A protein surface that mixes hydrophobic side chains with charged and polar ones sets a binder two tasks: covering the greasy atoms closely, and leaving the polar groups either a partner or access to water. The surface here belongs to a Mur ligase C-terminal domain-containing protein from unclassified Gemmatimonadota, and the binder is a helical minibinder of 81 residues. All structures and binding outcomes below are computed estimates that no experiment has tested.

Target sequence: MPGRFDVRGRWIFDVAHNPDGARVLADTLREFDPPHPRRALVGVLGDKDYLGMIDCLTPAVDSFVFTLPDTAPERRRWDLGRLERELGGGGLAVSHEFEPQFERALERVQYDAATVIVTGSFHTVGDALARLPGFAPVG

Starting binder: PPRRPTPEEAEELERLIGEIASLIQKYGLLDYLGAFLRAEAAADALAQGRSEKTYEEVRRQFERVLRAVEREARRVERRRR

A model of the two together, with the target as the first chain:
Amino acid sequence: MPGRFDVRGRWIFDVAHNPDGARVLADTLREFDPPHPRRALVGVLGDKDYLGMIDCLTPAVDSFVFTLPDTAPERRRWDLGRLERELGGGGLAVSHEFEPQFERALERVQYDAATVIVTGSFHTVGDALARLPGFAPVG
Amino acid sequence: PPRRPTPEEAEELERLIGEIASLIQKYGLLDYLGAFLRAEAAADALAQGRSEKTYEEVRRQFERVLRAVEREARRVERRRR
């Protein structure tokens, strides 16, 4: 039941927003074994255990793009500058970049990716689906 | 401009938010995230005193999302024989 591992072509959407959900996503990715490179677009609300989530996901992906979903409330916004400091000194073994502009992050995560994973919050998944043709629900 | 919600009104919106989020996650209804999150943004604006919508308009927006999500959840249940 976790974040619902929703496969749509080369895209995988999962609303994991805590380490338990991220662990299940990582386990499912290993079992599903989608093609490499596996690039993850991750947007987490600032009040979540995002370091724990990143640790759980790291073994299952080849790179991260960390971003800010447009629909996240300002008061819960992820501080990517803080994340960068927390990850400094080689604390994260896989390639990663910080791109606060969501639409630009969505473009960057697709470059040369065989598999794109979108996760970290309801907001990140919802904002990605809203930008992909044919996926947005009526409001 | 519409007033901020009363505590009872805020509790009702939080209940609707929780119910919709639970159904979306339980049944994998990710296509409904856009409508749900727009309603959540409207509730946040109302709580912050920035809303152009009244509490009743926001509640009705959530109720429309809930009805749509419930309908699709029942459809998913029927496919899981």

Each design applies one or two substitutions to the baseline, meaning the best binder so far, and is compared with it.

## Design 1: position 25

What happens to binding in the p.Gln25Lys variant? It likely stays put. Gln25, on the binder's first helix, hydrogen-bonds to the backbone of target Pro2 and rests against target Val15. Lysine gives up both and only grazes the target's Arg4 and His17, which suggests that glutamine's contacts are worth little. The starting binder remains the baseline.

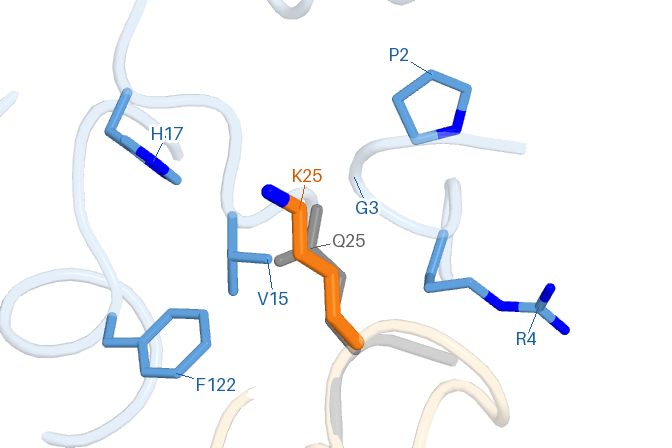
The p.Gln25Lys substitution near target Pro2, Arg4, Val15 and His17, with the old side chain gray, the new one orange and target residues blue. Dashes in these pictures mark polar contacts in a single prediction; the text goes by what most predictions agree on, which may be fewer bonds.

## Design 2: position 25

Is the binder worse after p.Gln25Glu? No, it is predicted to bind better. Glutamate loses the backbone hydrogen bond but stays against target Val15, and it lies along target Arg4 and forms a salt bridge with it. Elsewhere, binder Ile24 meets target Phe122, and binder Arg80 no longer sits near the like charge of Arg4. Better charge pairing is a plausible reason for the gain. Glu25 enters the baseline.

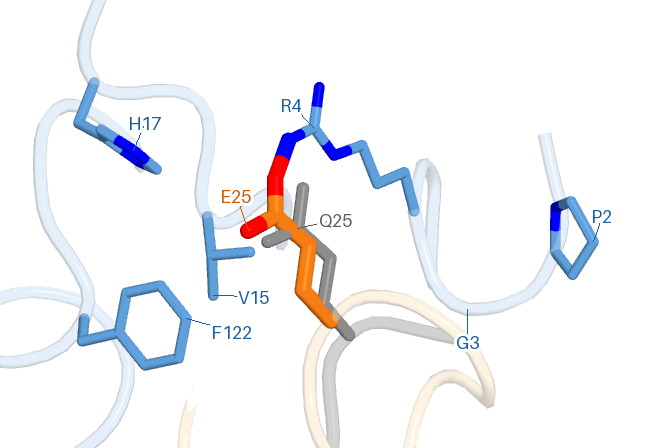
The p.Gln25Glu substitution beside target Pro2, Arg4 and Val15.

## Design 3: position 37

Does p.Leu37Asn impair binding? No, the prediction leaves binding intact. Leu37, on the binder's second helix, leans on target His123. Asparagine keeps that contact, reaches target Thr71 and hydrogen-bonds to the backbone of target Phe122, while binder Asp44 settles against target Pro73. The new bond may only repay the cost of taking an amide out of water. The baseline keeps Leu37.

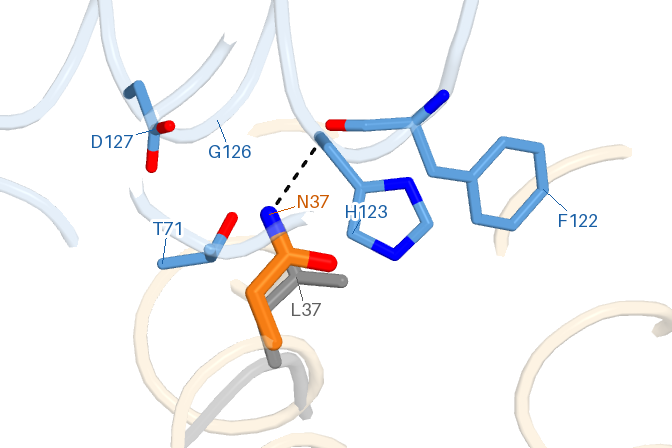
The p.Leu37Asn substitution with target Thr71, Phe122 and His123.

## Design 4: positions 25 and 37

What happens to binding when p.Glu25Pro and p.Leu37Asn come together? It likely goes up. Pro25 leaves the target's Arg4 and Val15, sacrificing the salt bridge, and sets its nonpolar ring against target Phe122. Asn37 makes the same contacts as in design 3. Binder Ile24 loses touch with Phe122, and binder Arg80 is again close to Arg4.

Since asparagine alone makes no clear difference, proline seems to contribute, but it is not tried without Asn37 and the gain may need both. The pair is carried forward.

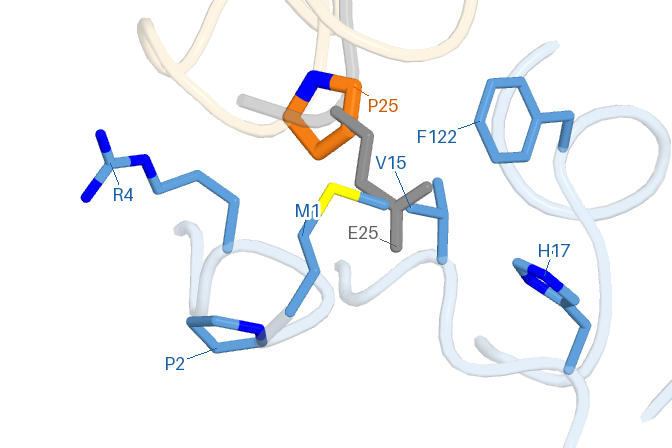
The p.Glu25Pro substitution among target Arg4, Val15 and Phe122.

## Design 5: positions 7 and 44

Is the binder worse after p.Pro7Arg and p.Asp44Tyr? Yes, it is expected to bind worse. Position 7, in the first helix, has no lasting contact with the target as either residue. On the second helix, Asp44 forms a salt bridge with target Arg75, whereas tyrosine lies against target Pro73 and Arg75 and hydrogen-bonds to the arginine. Losing the charge pair could hurt, as could disturbing the start of the first helix, and this design cannot separate the two. Neither substitution is kept.

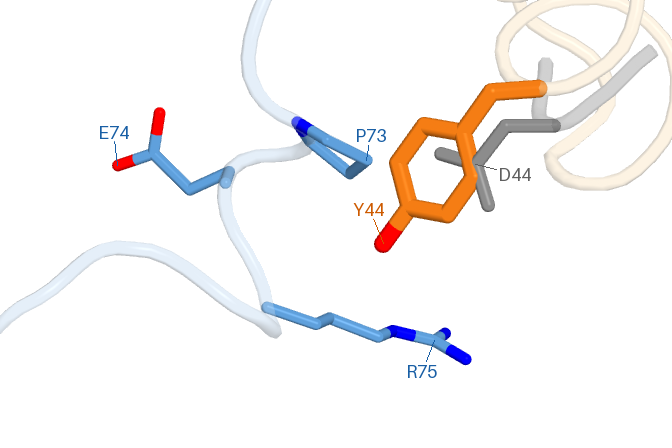
The p.Asp44Tyr substitution next to target Pro73 and Arg75.

## Design 6: position 48

Does p.Gln48Met impair binding? Yes, modeled binding is impaired. Gln48, farther along the second helix, only brushes target Arg75, and methionine finds no stable partner. Binder Pro25 picks up a contact with target Val15. These small changes do not explain the loss, and Gln48 stays.

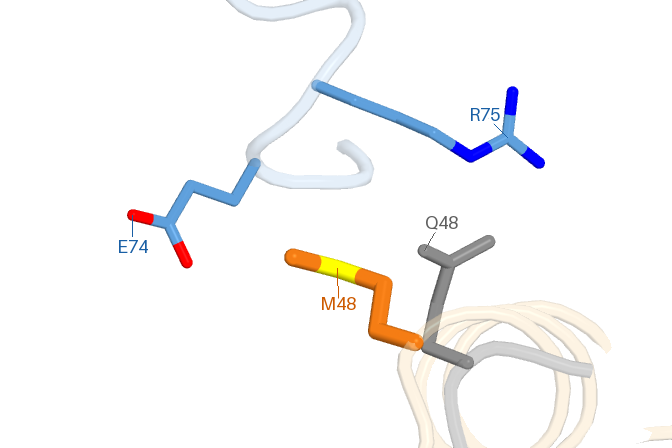
The p.Gln48Met substitution near target Glu74 and Arg75.

## Design 7: position 25

What happens to binding in the p.Pro25Tyr variant? It likely goes down. Tyrosine leaves target Phe122 to spread over the target's Pro2, Arg4 and Val15, hydrogen-bonding to the Pro2 backbone. Binder Asn37 adds a bond to the backbone of target His123 and binder Asp44 meets target Pro73, but binder Leu30 loses target Phe13. The bulky ring may gain its contacts at the expense of more useful hydrophobic packing. The baseline is unchanged.

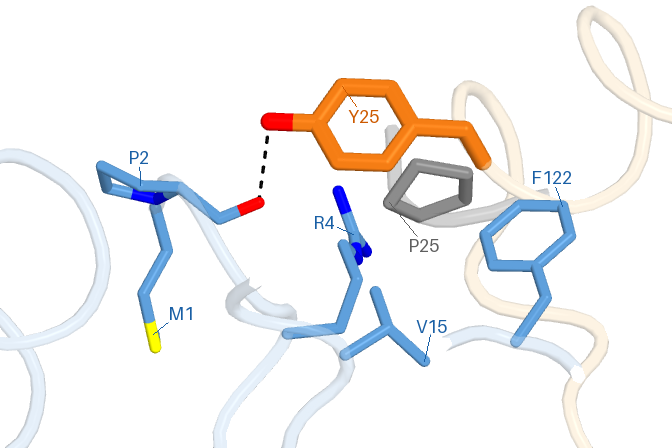
The p.Pro25Tyr substitution with target Pro2, Arg4, Val15 and Phe122.

## Design 8: position 34

Is the binder worse after p.Gly34Pro? No, the prediction is that it binds better. Gly34, in the second helix, has no side chain and no persistent contact with the target. Proline fits against the target's Gly126, Ala130 and Phe135, a nonpolar patch well suited to a compact hydrocarbon ring. Filling this space probably helps, and a stiffer backbone may too. Proline often disrupts helices, but is easier to accommodate near their beginning, as here. Pro34 joins the baseline.

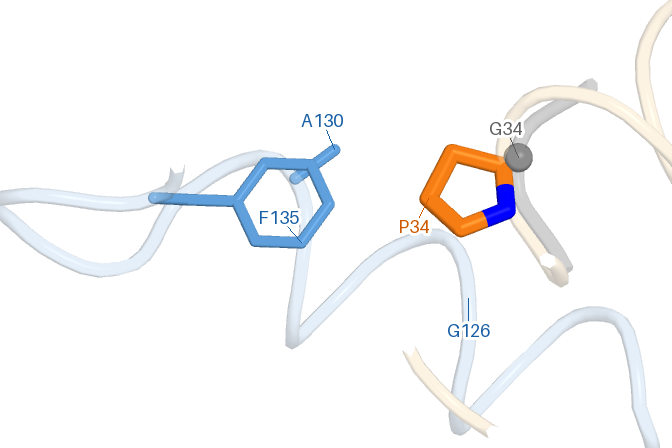
The p.Gly34Pro substitution facing target Gly126, Ala130 and Phe135.

## Design 9: position 33

Does p.Leu33Asn impair binding? Yes, predicted binding is severely impaired. Leu33, on the second helix, nestles against the target's Phe122, Val125 and Gly126. Asparagine merely skims target Thr71 and Phe122, and the binder adopts a different orientation. The two side chains are of broadly similar size, so the likely trouble is a polar amide facing a hydrophobic surface. Leu33 is retained.

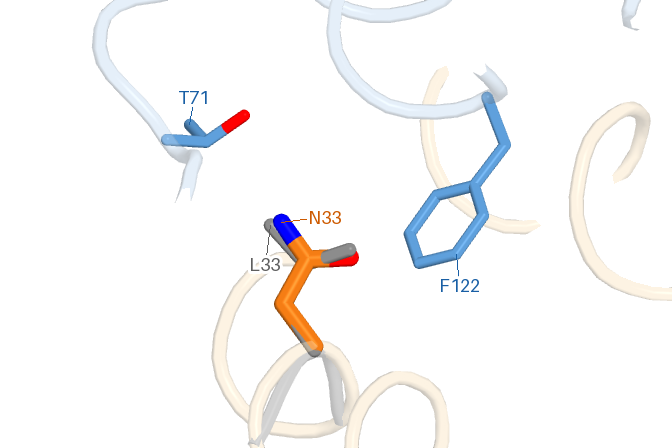
The p.Leu33Asn substitution near target Thr71 and Phe122, with the old binder superimposed on the new pose.

## Design 10: position 25

What happens to binding in the p.Pro25Glu variant? It likely stays about level. Glutamate now rests on target Phe122, as proline does, without the salt bridge to target Arg4 seen in design 2. With Pro34 and Asn37 present, proline at position 25 is apparently dispensable, a sign that a residue's value depends on its neighbors. The baseline keeps Pro25.

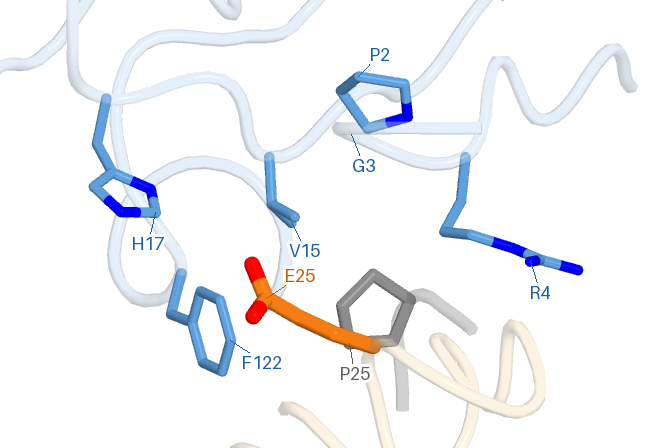
The p.Pro25Glu substitution near target Arg4, Val15 and Phe122.

## Design 11: position 30

Is the binder worse after p.Leu30Gln? Yes, it is predicted to bind far worse. Leu30, early in the second helix, lies on Asp6 and Phe13 in the target's strands. Glutamine holds no consistent contact, and the binder docks differently. Leucine thus appears to be a hydrophobic anchor that an amide cannot replace, and it stays.

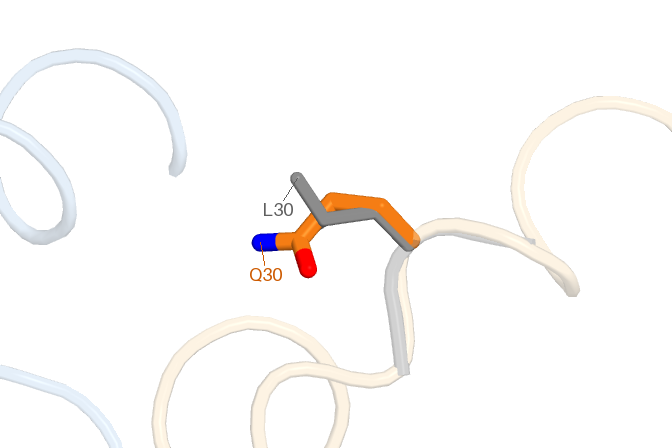
The p.Leu30Gln substitution, with the old binder superimposed on the new pose and no target residue near enough to draw.

## Design 12: positions 33 and 80

Do p.Leu33Lys and p.Arg80Lys together impair binding? Yes, computed binding is badly impaired. No reliable bound arrangement emerges, so neither lysine can be assigned contacts. In the baseline, Leu33 covers the target's Phe122, Val125 and Gly126, while Arg80, on the third helix, sits near target Arg4. Position 80 keeps its charge, making a new charge on the hydrophobic patch the likelier culprit, though neither substitution is tested alone. Both are dropped.

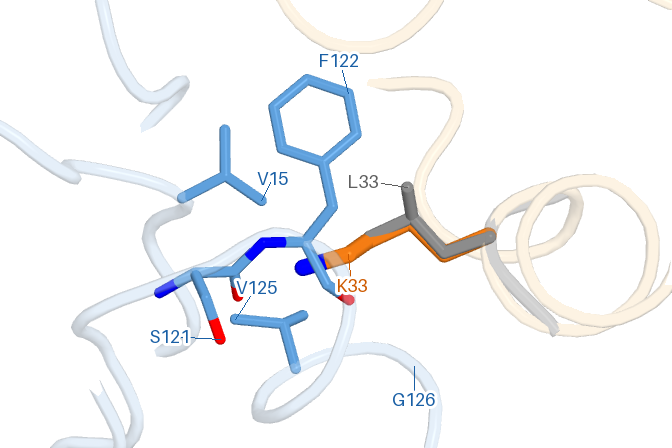
The p.Leu33Lys substitution by target Phe122, Val125 and Gly126, with the variant overlaid on the earlier design's pose.

## Design 13: position 30

What happens to binding in the p.Leu30Val variant? It likely holds steady. Valine keeps leucine's contact with target Asp6 and exchanges target Phe13 for the target's Val125 and Leu129. Set beside the glutamine result, this suggests that nonpolar character matters more here than exact shape. With no clear gain, Leu30 remains.

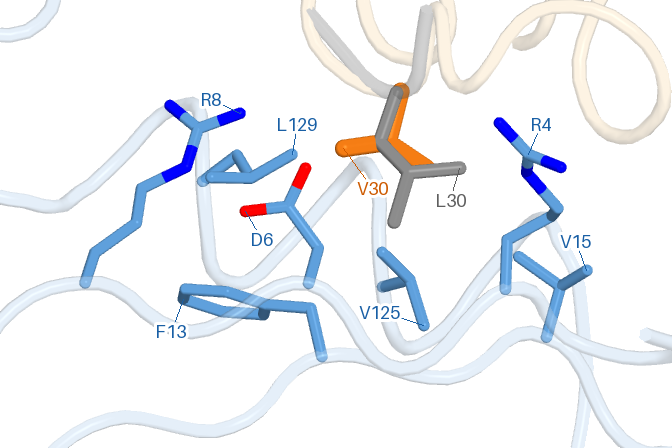
The p.Leu30Val substitution among target Asp6, Phe13, Val125 and Leu129.

## Design 14: position 37

Is the binder worse after p.Asn37Gln? Yes, it is expected to bind much worse. Like asparagine, glutamine touches target Thr71 and His123 and hydrogen-bonds to the backbone of target Phe122, and it even adds a bond to His123. The contacts do not account for the drop. The longer, more flexible side chain may be costly to fit, but that is conjecture. Asn37 stays in the baseline.

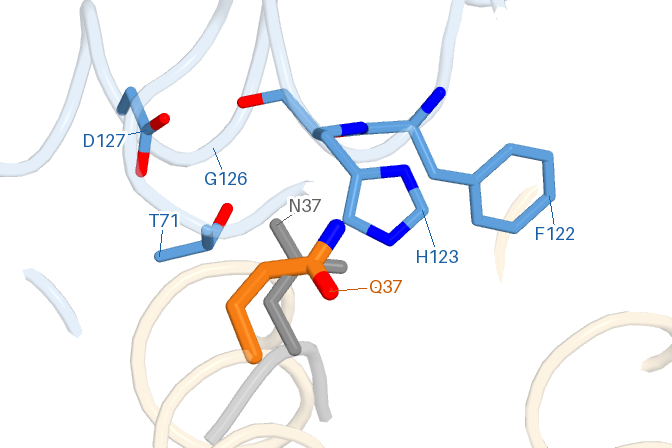
The p.Asn37Gln substitution with target Thr71, Phe122 and His123.

## Design 15: position 33

Does p.Leu33Asp impair binding? Yes, predicted binding falls steeply. Leucine's fit against the target's Phe122, Val125 and Gly126 gives way to a complex too uncertain to interpret. A carboxylate there would have to shed water with no positive partner to compensate. Similar results with asparagine and the lysine-containing variant point to lost hydrophobic packing, whatever the charge. Leu33 is kept.

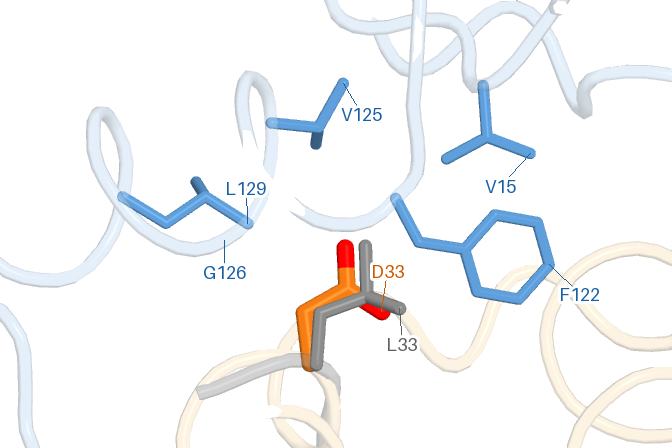
The p.Leu33Asp substitution by target Phe122, Val125 and Gly126, with the variant overlaid on the earlier design's pose.

## Design 16: position 34

What happens to binding in the p.Pro34Asp variant? It likely goes down sharply. Aspartate abandons proline's contacts with the target's Gly126, Ala130 and Phe135 and touches target Pro137 instead, as the binder shifts. Glycine leaves this patch uncovered, but a charge seems to be actively unwelcome on it. The baseline retains Pro34.

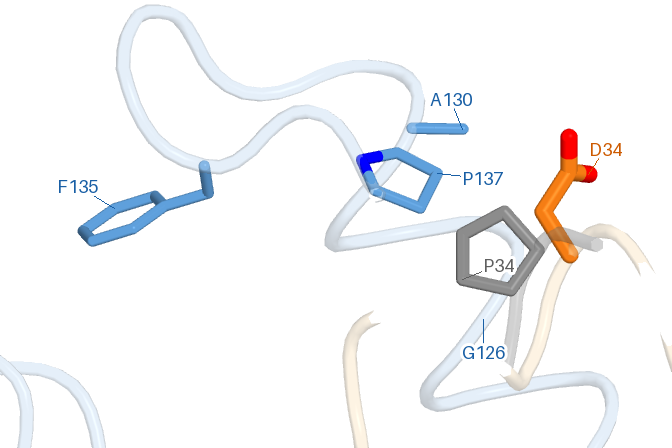
The p.Pro34Asp substitution with target Gly126, Ala130, Phe135 and Pro137.

## Design 17: positions 33 and 44

Is the binder worse after p.Leu33Ala and p.Asp44Tyr? Yes, it is modeled to bind far worse. Alanine loses the target's Val125 and Gly126 and scarcely reaches target Phe122. Asp44 by now only grazes target Pro73, tyrosine in its place makes no lasting contact, and the binder slides out of position. Alanine may be too small to fill leucine's space, but Tyr44 also appears in the predicted loss of design 5, so the blame cannot be divided. Neither substitution is adopted.

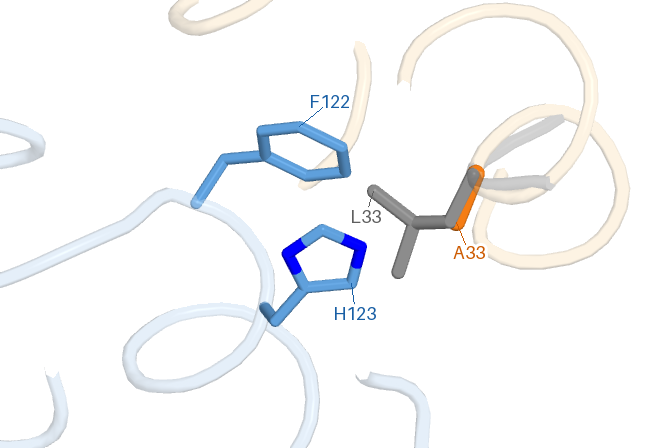
The p.Leu33Ala substitution near target Phe122 and His123, with the old binder superimposed on the new pose.

## The resulting binder

The best overall is design 8, which carries p.Gln25Pro, p.Gly34Pro and p.Leu37Asn. It is predicted to bind far better than the starting binder, and its interface is modeled with confidence.

Final binder: PPRRPTPEEAEELERLIGEIASLIPKYGLLDYLPAFNRAEAAADALAQGRSEKTYEEVRRQFERVLRAVEREARRVERRRR

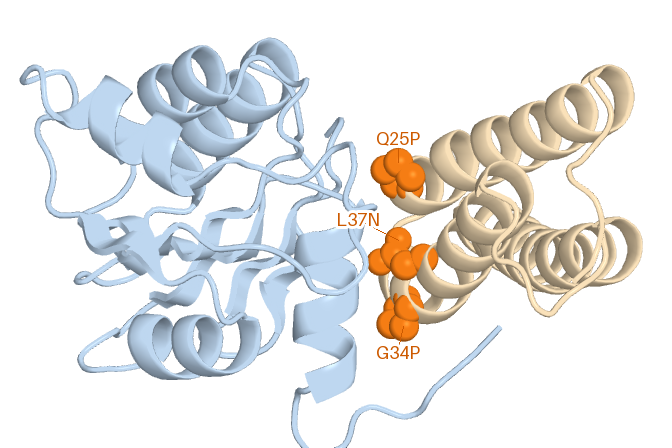
The whole final complex, with the target pale blue, the binder pale orange and side chains that differ from the start as orange spheres.

## What the target wants

The predictions favor a hydrophobic core on the binder's second helix. Position 33 suits leucine, against the target's Phe122, Val125 and Gly126. Position 30 takes leucine or valine near target Asp6, and position 34 favors proline against the target's Gly126, Ala130 and Phe135. At position 37, the favored design has asparagine bonded to the backbone of target Phe122, although leucine does about as well in the one direct comparison. Position 25 accepts proline or glutamate.

Around this core, binder Ala21 and Phe36 also cover target Phe122, binder Asp31 pairs with target Arg8, and binder Tyr32 and Ala35 meet the target's last residues. None of these is varied, so their importance is unknown.

The predictions argue most strongly against polar or charged side chains at positions 30, 33 and 34, and against glutamine at 37. They also disfavor tyrosine at 25 and methionine at 48, while tyrosine at 44 is suspect only from paired substitutions. On this surface, close nonpolar packing appears a better guide to predicted binding than extra hydrogen bonds.